The target is an ArsR family transcriptional regulator from Cardiobacteriaceae, or possibly one domain of it. The site is mostly helical, with some loop residues, and presents a mixture of nonpolar, polar and charged side chains to a nanobody of 114 residues.

Target sequence: MMQDAVRAYRRRAILSLLEYDSDYRLSLDMLDLCLEQTGQNITYDQLQTEIAWLEEQGYISRSHPSPNLTMVTLTDRGLEIARGKARAHGIRDLRPSELRDIEARR

Starting nanobody: QVQLVESGGGLVQVGGSLRLSCVVSGSVDDLFMMGWYRQAPGKRREMVADIFSGGFTFYAGSVKGRFTISRDNAKKTSYLQMNNVKPEDTGVYYCRLLSFISYWGQGTQVTVSS

In silico complex, binder last:
């Protein structure tokens, strides 16, 4: 229960970081840095586990434009989740106030 | 209602300095990252600088060494110190906030004149 909530929070944070990028993508190394800098105490192996889970669900895709570079990109469905157009089991729900703020911008 | 209010824009001479401020108001718990973007006439909006809650910063190559981003977490405020400004720095500067969703300010005009 506690671990599930922590993972759901982290997954939302990952989607939020990706959505923030103008191309909806970040390298795995950049995601790791961003998560550390936002107060998520996550190991690189834990990050890879969450990325694998998100990819399995179809919310992100990974690509390898060079041998030492892994890029993580939101899918169309992942973008919907990031923007609150749909809920996803295992990912933190957006709060009513956050949903209202999204609607107010549109 | 979360709002981002920019201030400090205006006219500045080439080689001069200007400081922009952005205050976040409203109920938002996590200010993961604050940033500054700009849009010049006829161009796309581009990232200028980002600063994380942990203090790490990123800069566009065109402003590195001239601009400095900072934040005051207690005041929910970010600052962009613009030094040695150039004509190409002219544009509308937008504050941005990343929480679990992202927010944009209304923008403040910066005009660099010779």
């Amino acid at each position: 229960m506690m671990q599930d909530a922590v993972r759901a929070y982290r997954r939302r944070a990952i989607l939020s970081l990706l959505e923030y990028d103008s191309d909806y993508r970040l390298s795995l190394d950049m995601l790791d840095l961003c998560l550390e800098q936002t107060g998520q105490n996550i190991t690189y192996d834990q990050l890879q586990t969450e990325i694998a889970w998100l990819e399995e669900q179809g919310y992100i895709s990974r690509s390898h434009p060079s041998p030492n570079l892994t890029m993580v990109t939101l899918t169309d469905r992942g973008l919907e989740i990031a923007r609150g157009k749909a809920r996803a089991h295992g990912i933190r729900d957006l709060r009513p106030s956050e949903l209202r703020d999204i609607e107010a911008r549109r | 209602q979360v709002q981002l209010v920019e201030s400090g824009g205006g006219l500045v001479q080439v080689g001069g300095s200007l400081r922009l401020s952005c205050v976040v108001s409203g109920s938002v718990d996590d200010l993961f990252m604050m940033g500054w973007y700009r849009q010049a006439p006829g161009k796309r909006r581009e990232m200028v600088a980002d600063i994380f809650s942990g203090g790490f910063t990123f800069y566009a190559g065109s402003v590195k060494g001239r601009f400095t981003i900072s934040r005051d977490n207690a005041k929910k405020t970010s600052y962009l110190q613009m030094n040695n400004v150039k004509p190409e720095d002219t544009g509308v500067y937008y504050c941005r906030l990343l929480s679990f969703i992202s927010y944009w300010g209304q923008g403040t005009q910066v005009t660099v004149s010779s």

Residues are numbered sequentially along each chain, not by an antibody scheme, and every swap is made in the binder. All structures and outcomes here are computed predictions, with no assay behind them.

At the start, the binder's CDR2 lies along target Met30, Leu33, Cys34 and Gln37. CDR3 runs from target Tyr9 through Tyr20 and reaches a second stretch between Arg92 and Arg105. CDR1 touches target Thr38 and forms a salt bridge with Arg95, while all three loops meet at target Tyr20.

## Mutant 1: positions 53 and 102

This mutant combines p.Ser53Lys in CDR2 with p.Ser102Gly in CDR3. Binder Ser53 hydrogen-bonds to the backbone of target Gln37. Binder Ser102 bonds to target Glu19 and, through its backbone, to Arg105.

Predicted affinity falls relative to the starting design. Lys53 only grazes target Gln37 and Thr38, and Gly102 keeps the Arg105 bond but has no hydroxyl for Glu19. Either swap, or both, could be responsible.

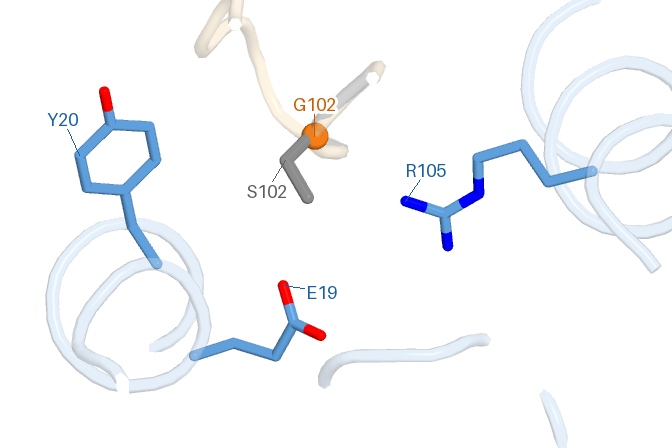
The p.Ser102Gly swap near target Glu19, Tyr20 and Arg105, with the old side chain gray, the new one orange and target residues blue. Dashes in these pictures mark polar contacts in a single prediction; a bond that most other predictions lack is treated as absent in the text.

## Mutant 2: positions 96 and 100

The swaps are p.Arg96Thr and p.Phe100Glu, both in CDR3. Binder Arg96 lies against target Tyr20 and bonds to its backbone. Binder Phe100 nestles among target Tyr9, Arg12, Ala13 and Arg92, with a backbone hydrogen bond to Ser16.

The mutant scores far below the starting design, and no reliable binding arrangement emerges. Threonine probably lacks the reach of arginine, and glutamate may be a poor substitute for a ring even with target arginines nearby. Their separate effects are unknown.

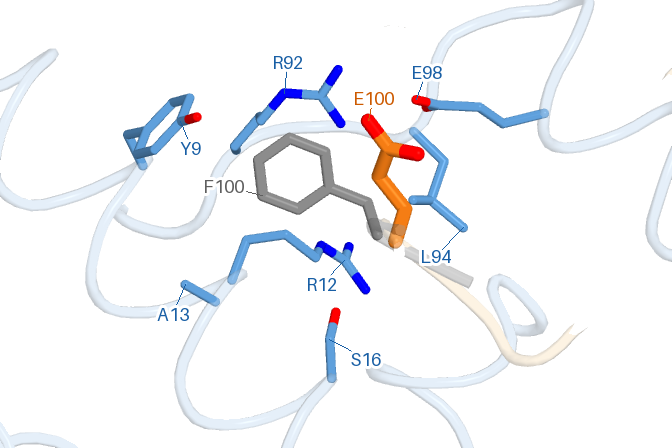
The p.Phe100Glu swap, overlaid on the earlier design's pose, among target Tyr9, Arg12, Ala13, Ser16 and Arg92.

## Mutant 3: positions 30 and 100

Here p.Asp30Tyr in CDR1 accompanies p.Phe100Asn. Binder Asp30 only brushes target Tyr9, which also borders the Phe100 ring.

The pair comes out far behind in the prediction, again without a trustworthy model of the complex. Both mutants that make position 100 polar fare badly, suggesting a need for a large nonpolar group, although each carries a second swap.

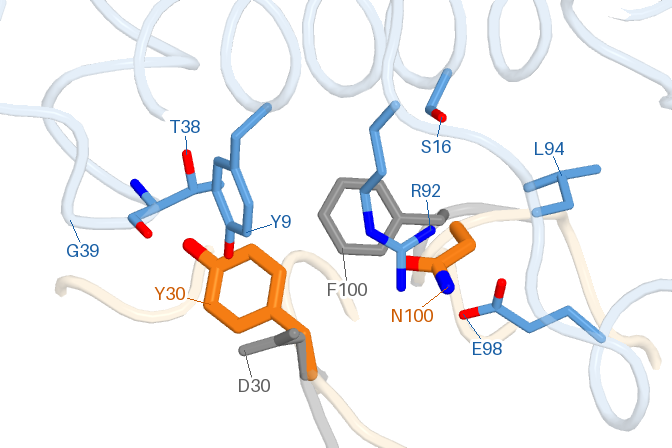
The p.Phe100Asn and p.Asp30Tyr swaps, overlaid on the earlier design's pose, near target Tyr9, Ser16, Thr38 and Arg92.

## Mutant 4: position 101

The swap p.Ile101Arg alters a CDR3 side chain that sits against target Leu94, Glu98, Asp101 and Ile102.

It is expected to hurt binding greatly, and the nanobody's placement becomes uncertain. The acidic neighbors might seem to invite arginine, but target Leu94 and Ile102 probably make this a hydrophobic recess where burying a charge is costly.

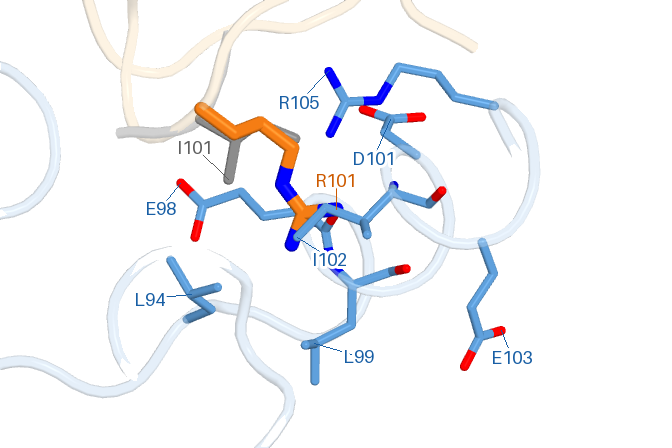
The p.Ile101Arg swap, overlaid on the earlier design's pose, beside target Leu94, Glu98, Asp101 and Ile102.

## Mutant 5: position 52

In CDR2, p.Phe52Leu replaces a ring that rests on target Cys34 and Gln37.

Predicted affinity rises, and this becomes the best design so far. Leu52 retains those contacts and adds target Leu33. Binder Gly55 gains a backbone hydrogen bond to target Gln37 and binder Phe32 reaches target Ala13, while binder Val2 leaves target Asp101. The smaller side chain may let the loop settle more snugly against the helix.

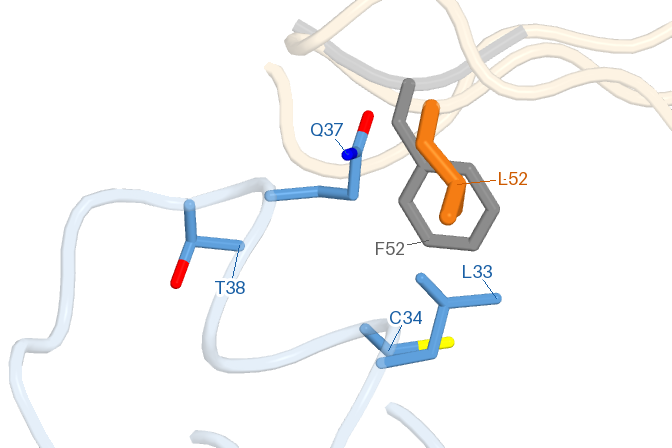
The p.Phe52Leu swap beside target Leu33, Cys34, Gln37 and Thr38.

## Mutant 6: position 55

On the Leu52 background, p.Gly55Asn adds a side chain to the CDR2 glycine whose backbone now bonds to target Gln37.

The mutant scores about level with the best design so far and is not kept. Asn55 loses the bond and barely reaches target Gln37, while binder Phe58 picks up target Leu33. Asparagine readily adopts the unusual backbone angles open to glycine, which may preserve the turn.

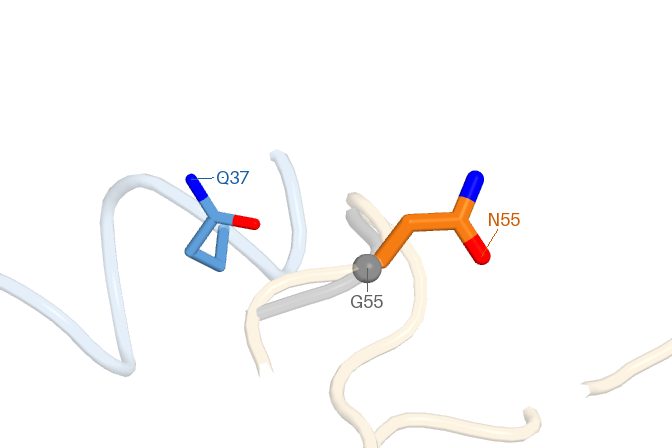
The p.Gly55Asn swap next to target Gln37.

## Mutant 7: position 50

The swap p.Asp50Ser shortens and neutralizes a CDR2 residue that both touches and hydrogen-bonds to target Tyr20.

By the score, the mutant is far inferior. The contacts do not explain this, since Ser50 keeps both interactions. Binder Phe32 loses target Ala13, but binder Tyr37 gains a bond to the target Tyr20 backbone, and binder Arg96 gains a salt bridge with target Glu19. Perhaps the carboxylate is simply a much better hydrogen-bond acceptor than a hydroxyl.

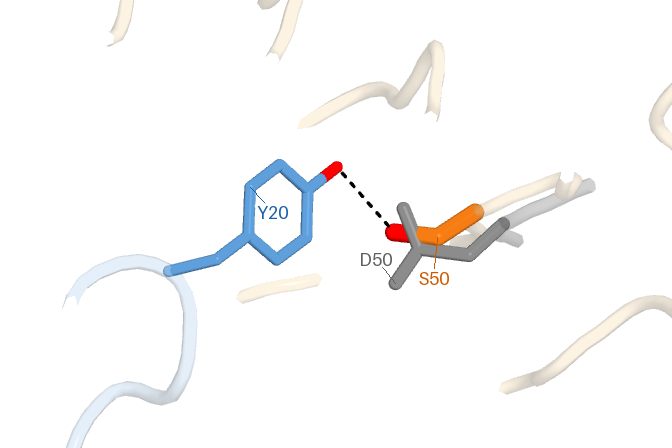
The p.Asp50Ser swap beside target Tyr20.

## Mutant 8: position 55

With p.Gly55Thr, a side chain branched at its beta carbon replaces the glycine bonded to target Gln37.

This mutant comes out behind in the prediction. Thr55 makes no lasting contact, and binder Gly54 and Phe56 also lose their backbone bonds to target Gln37. Threonine likely distorts a turn that glycine and asparagine can both accommodate.

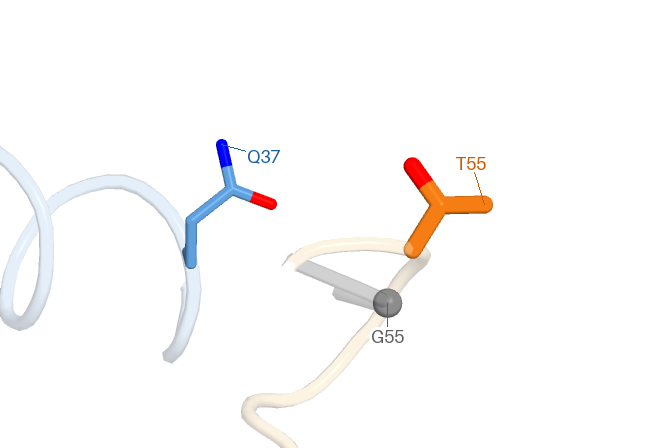
The p.Gly55Thr swap near target Gln37.

## Mutant 9: positions 54 and 56

Two CDR2 swaps come together, p.Gly54Ser and p.Phe56Met. Both original residues bond through their backbones to target Gln37, and binder Phe56 also leans on target Leu33 and Gln37.

Predicted affinity drops. Ser54 engages target Gln37 through both backbone and side chain, and Met56 keeps the packing, but the backbone bonds from binder positions 55 and 56 disappear. A shifted turn may outweigh the new contacts, though neither swap can be singled out.

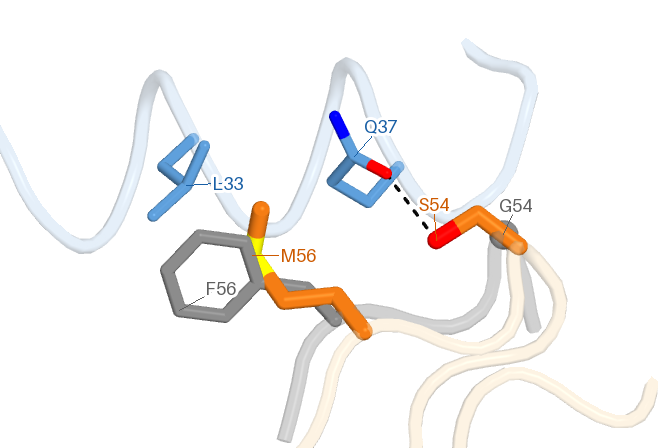
The p.Phe56Met and p.Gly54Ser swaps beside target Leu33 and Gln37.

## Mutant 10: positions 50 and 55

This mutant pairs p.Asp50Tyr with p.Gly55Pro, changing one hydrogen-bond partner of target Tyr20 and one of target Gln37.

It scores far below the best design so far and yields no dependable complex. Tyrosine removes the carboxylate and may crowd target Tyr20, while proline restricts the backbone and lacks an amide hydrogen. Either could be enough.

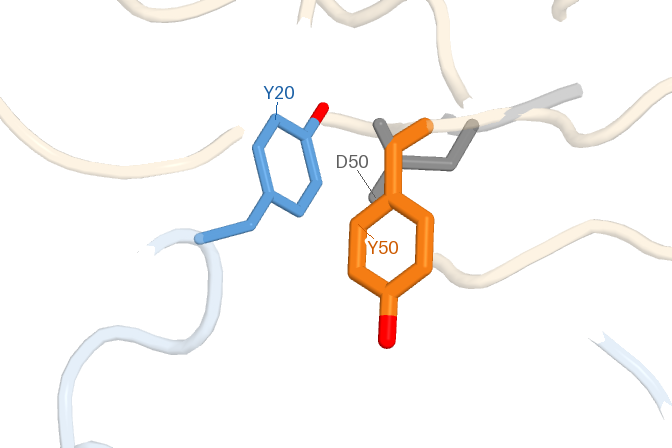
The p.Asp50Tyr swap next to target Tyr20.

## Mutant 11: position 33

In CDR1, p.Met33Ile changes a flexible side chain that lies against target Tyr20.

The swap is expected to help, and it joins Leu52 in the best design so far. Ile33 holds on to target Tyr20 and also reaches Leu17. Its compact, branched shape plausibly fills this nonpolar corner better, with less flexibility to lose on binding.

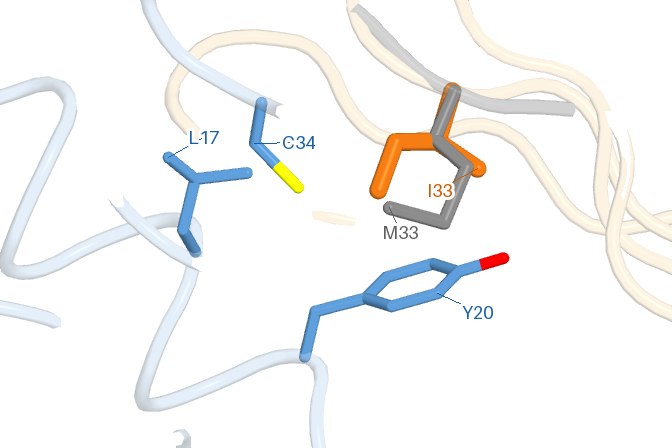
The p.Met33Ile swap among target Leu17, Tyr20 and Cys34.

## Mutant 12: position 56

The swap p.Phe56Lys puts a charged chain in place of the CDR2 ring that covers target Leu33 and Gln37.

Predicted affinity hardly moves, so phenylalanine stays. Lys56 no longer packs against target Gln37 but keeps the backbone bond to it, along with the Leu33 contact. That bond, absent from the Met56 double mutant, may matter more than the ring.

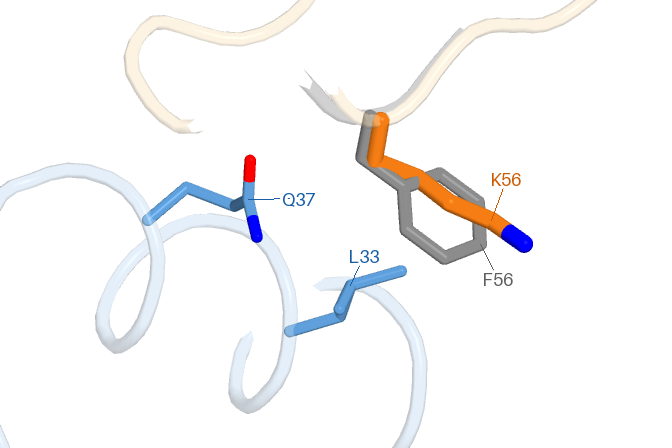
The p.Phe56Lys swap beside target Leu33 and Gln37.

## Mutant 13: position 53

With p.Ser53Ile, the binder gives up the hydroxyl that bonds to the backbone of target Gln37.

The prediction is essentially a tie, and serine is retained. Ile53 rests against target Gln37 and Thr38, while binder Ile33 slips off target Leu17. Packing seems able to replace this hydrogen bond, whereas the earlier Lys53 offered little of either.

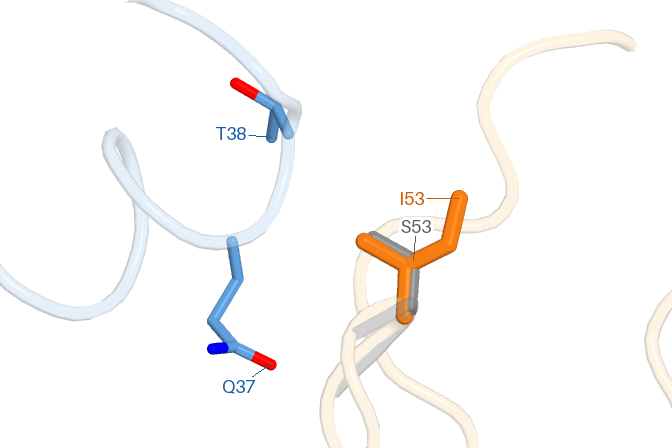
The p.Ser53Ile swap near target Gln37 and Thr38.

## Mutant 14: position 98

The swap p.Leu98Ile moves a branch point in a CDR3 side chain that contacts target Ser16, Leu17 and Tyr20.

Predicted affinity falls sharply. Ile98 touches only target Tyr20, and binder Asp50 stops packing against that ring. Leucine branches farther from the backbone, which probably lets it fill space that its isomer cannot.

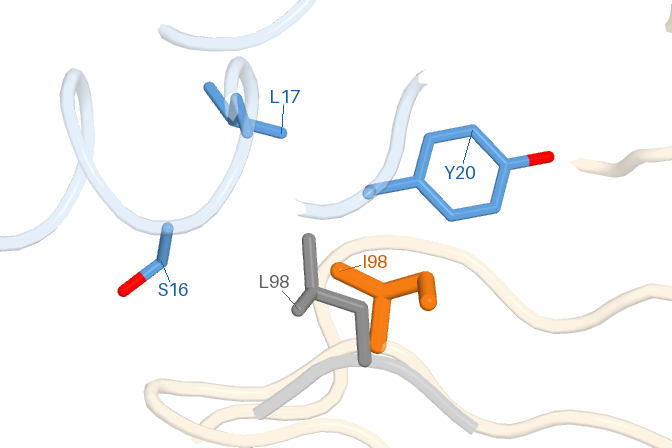
The p.Leu98Ile swap beside target Ser16, Leu17 and Tyr20.

## Mutant 15: positions 27 and 101

Here p.Ser27Lys in CDR1 comes with p.Ile101Leu in CDR3. Binder Ser27 has no stable target contact, while binder Ile101 sits among target Leu94, Glu98, Asp101 and Ile102.

The mutant is superior by the score, and both swaps enter the best design so far. Lys27 also stays clear of the target, and Leu101 keeps its predecessor's contacts except target Asp101. That aspartate now bonds to the backbone of binder Val2, and binder Ser102 regains its bond to target Glu19. A better fit of leucine in the recess is plausible, but an indirect effect of lysine cannot be excluded.

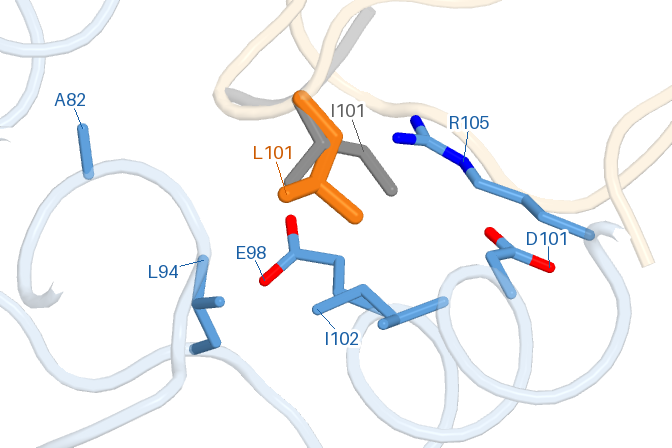
The p.Ile101Leu swap among target Leu94, Glu98, Asp101 and Ile102.

## Mutant 16: position 54

The swap p.Gly54Gln adds a long polar side chain to a CDR2 residue whose backbone bonds to target Gln37.

It scores about the same as the best design so far and is set aside. Gln54 keeps a backbone bond and spreads over target Gln37, Thr38 and Gly39. However, binder Ile33 loses target Leu17 and binder Leu52 loses target Leu33, so gains and losses may cancel.

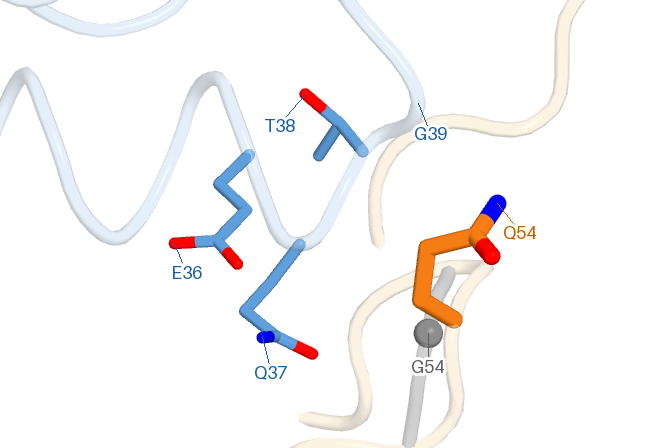
The p.Gly54Gln swap beside target Gln37, Thr38 and Gly39.

## What the predictions favor

The best design overall is mutant 15, carrying p.Ser27Lys, p.Met33Ile, p.Phe52Leu and p.Ile101Leu. It scores far above the starting design, and its interface is modelled with confidence.

Final nanobody: QVQLVESGGGLVQVGGSLRLSCVVSGKVDDLFIMGWYRQAPGKRREMVADILSGGFTFYAGSVKGRFTISRDNAKKTSYLQMNNVKPEDTGVYYCRLLSFLSYWGQGTQVTVSS

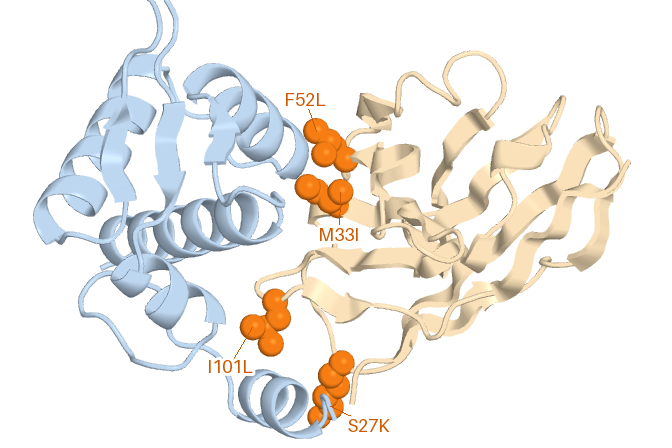
The whole final complex, with the target pale blue, the binder pale orange and side chains that differ from the start as orange spheres.

Around target Leu17 and Tyr20, the predictions favor precisely shaped nonpolar side chains, isoleucine at binder position 33 and leucine at 98. Target Tyr20 also takes hydrogen bonds from binder Asp50, which serine replaces poorly, and from binder Arg96, which is never varied alone.

Farther along CDR3, they favor an aliphatic residue at 101 for the recess at target Leu94 and Ile102. They probably also favor keeping binder Phe100 between target Tyr9 and Arg92.

Against target Leu33, Cys34 and Gln37, the preference is for leucine at binder position 52 and a turn that keeps backbone bonds to Gln37, with glycine or asparagine at 55. Binder positions 53, 54 and 56 each tolerate a quite different side chain, without predicted gain.

The changes to avoid in the binder are arginine at 101, loss of the carboxylate at 50, beta branching at 55 or 98 and, less certainly, a polar residue at 100.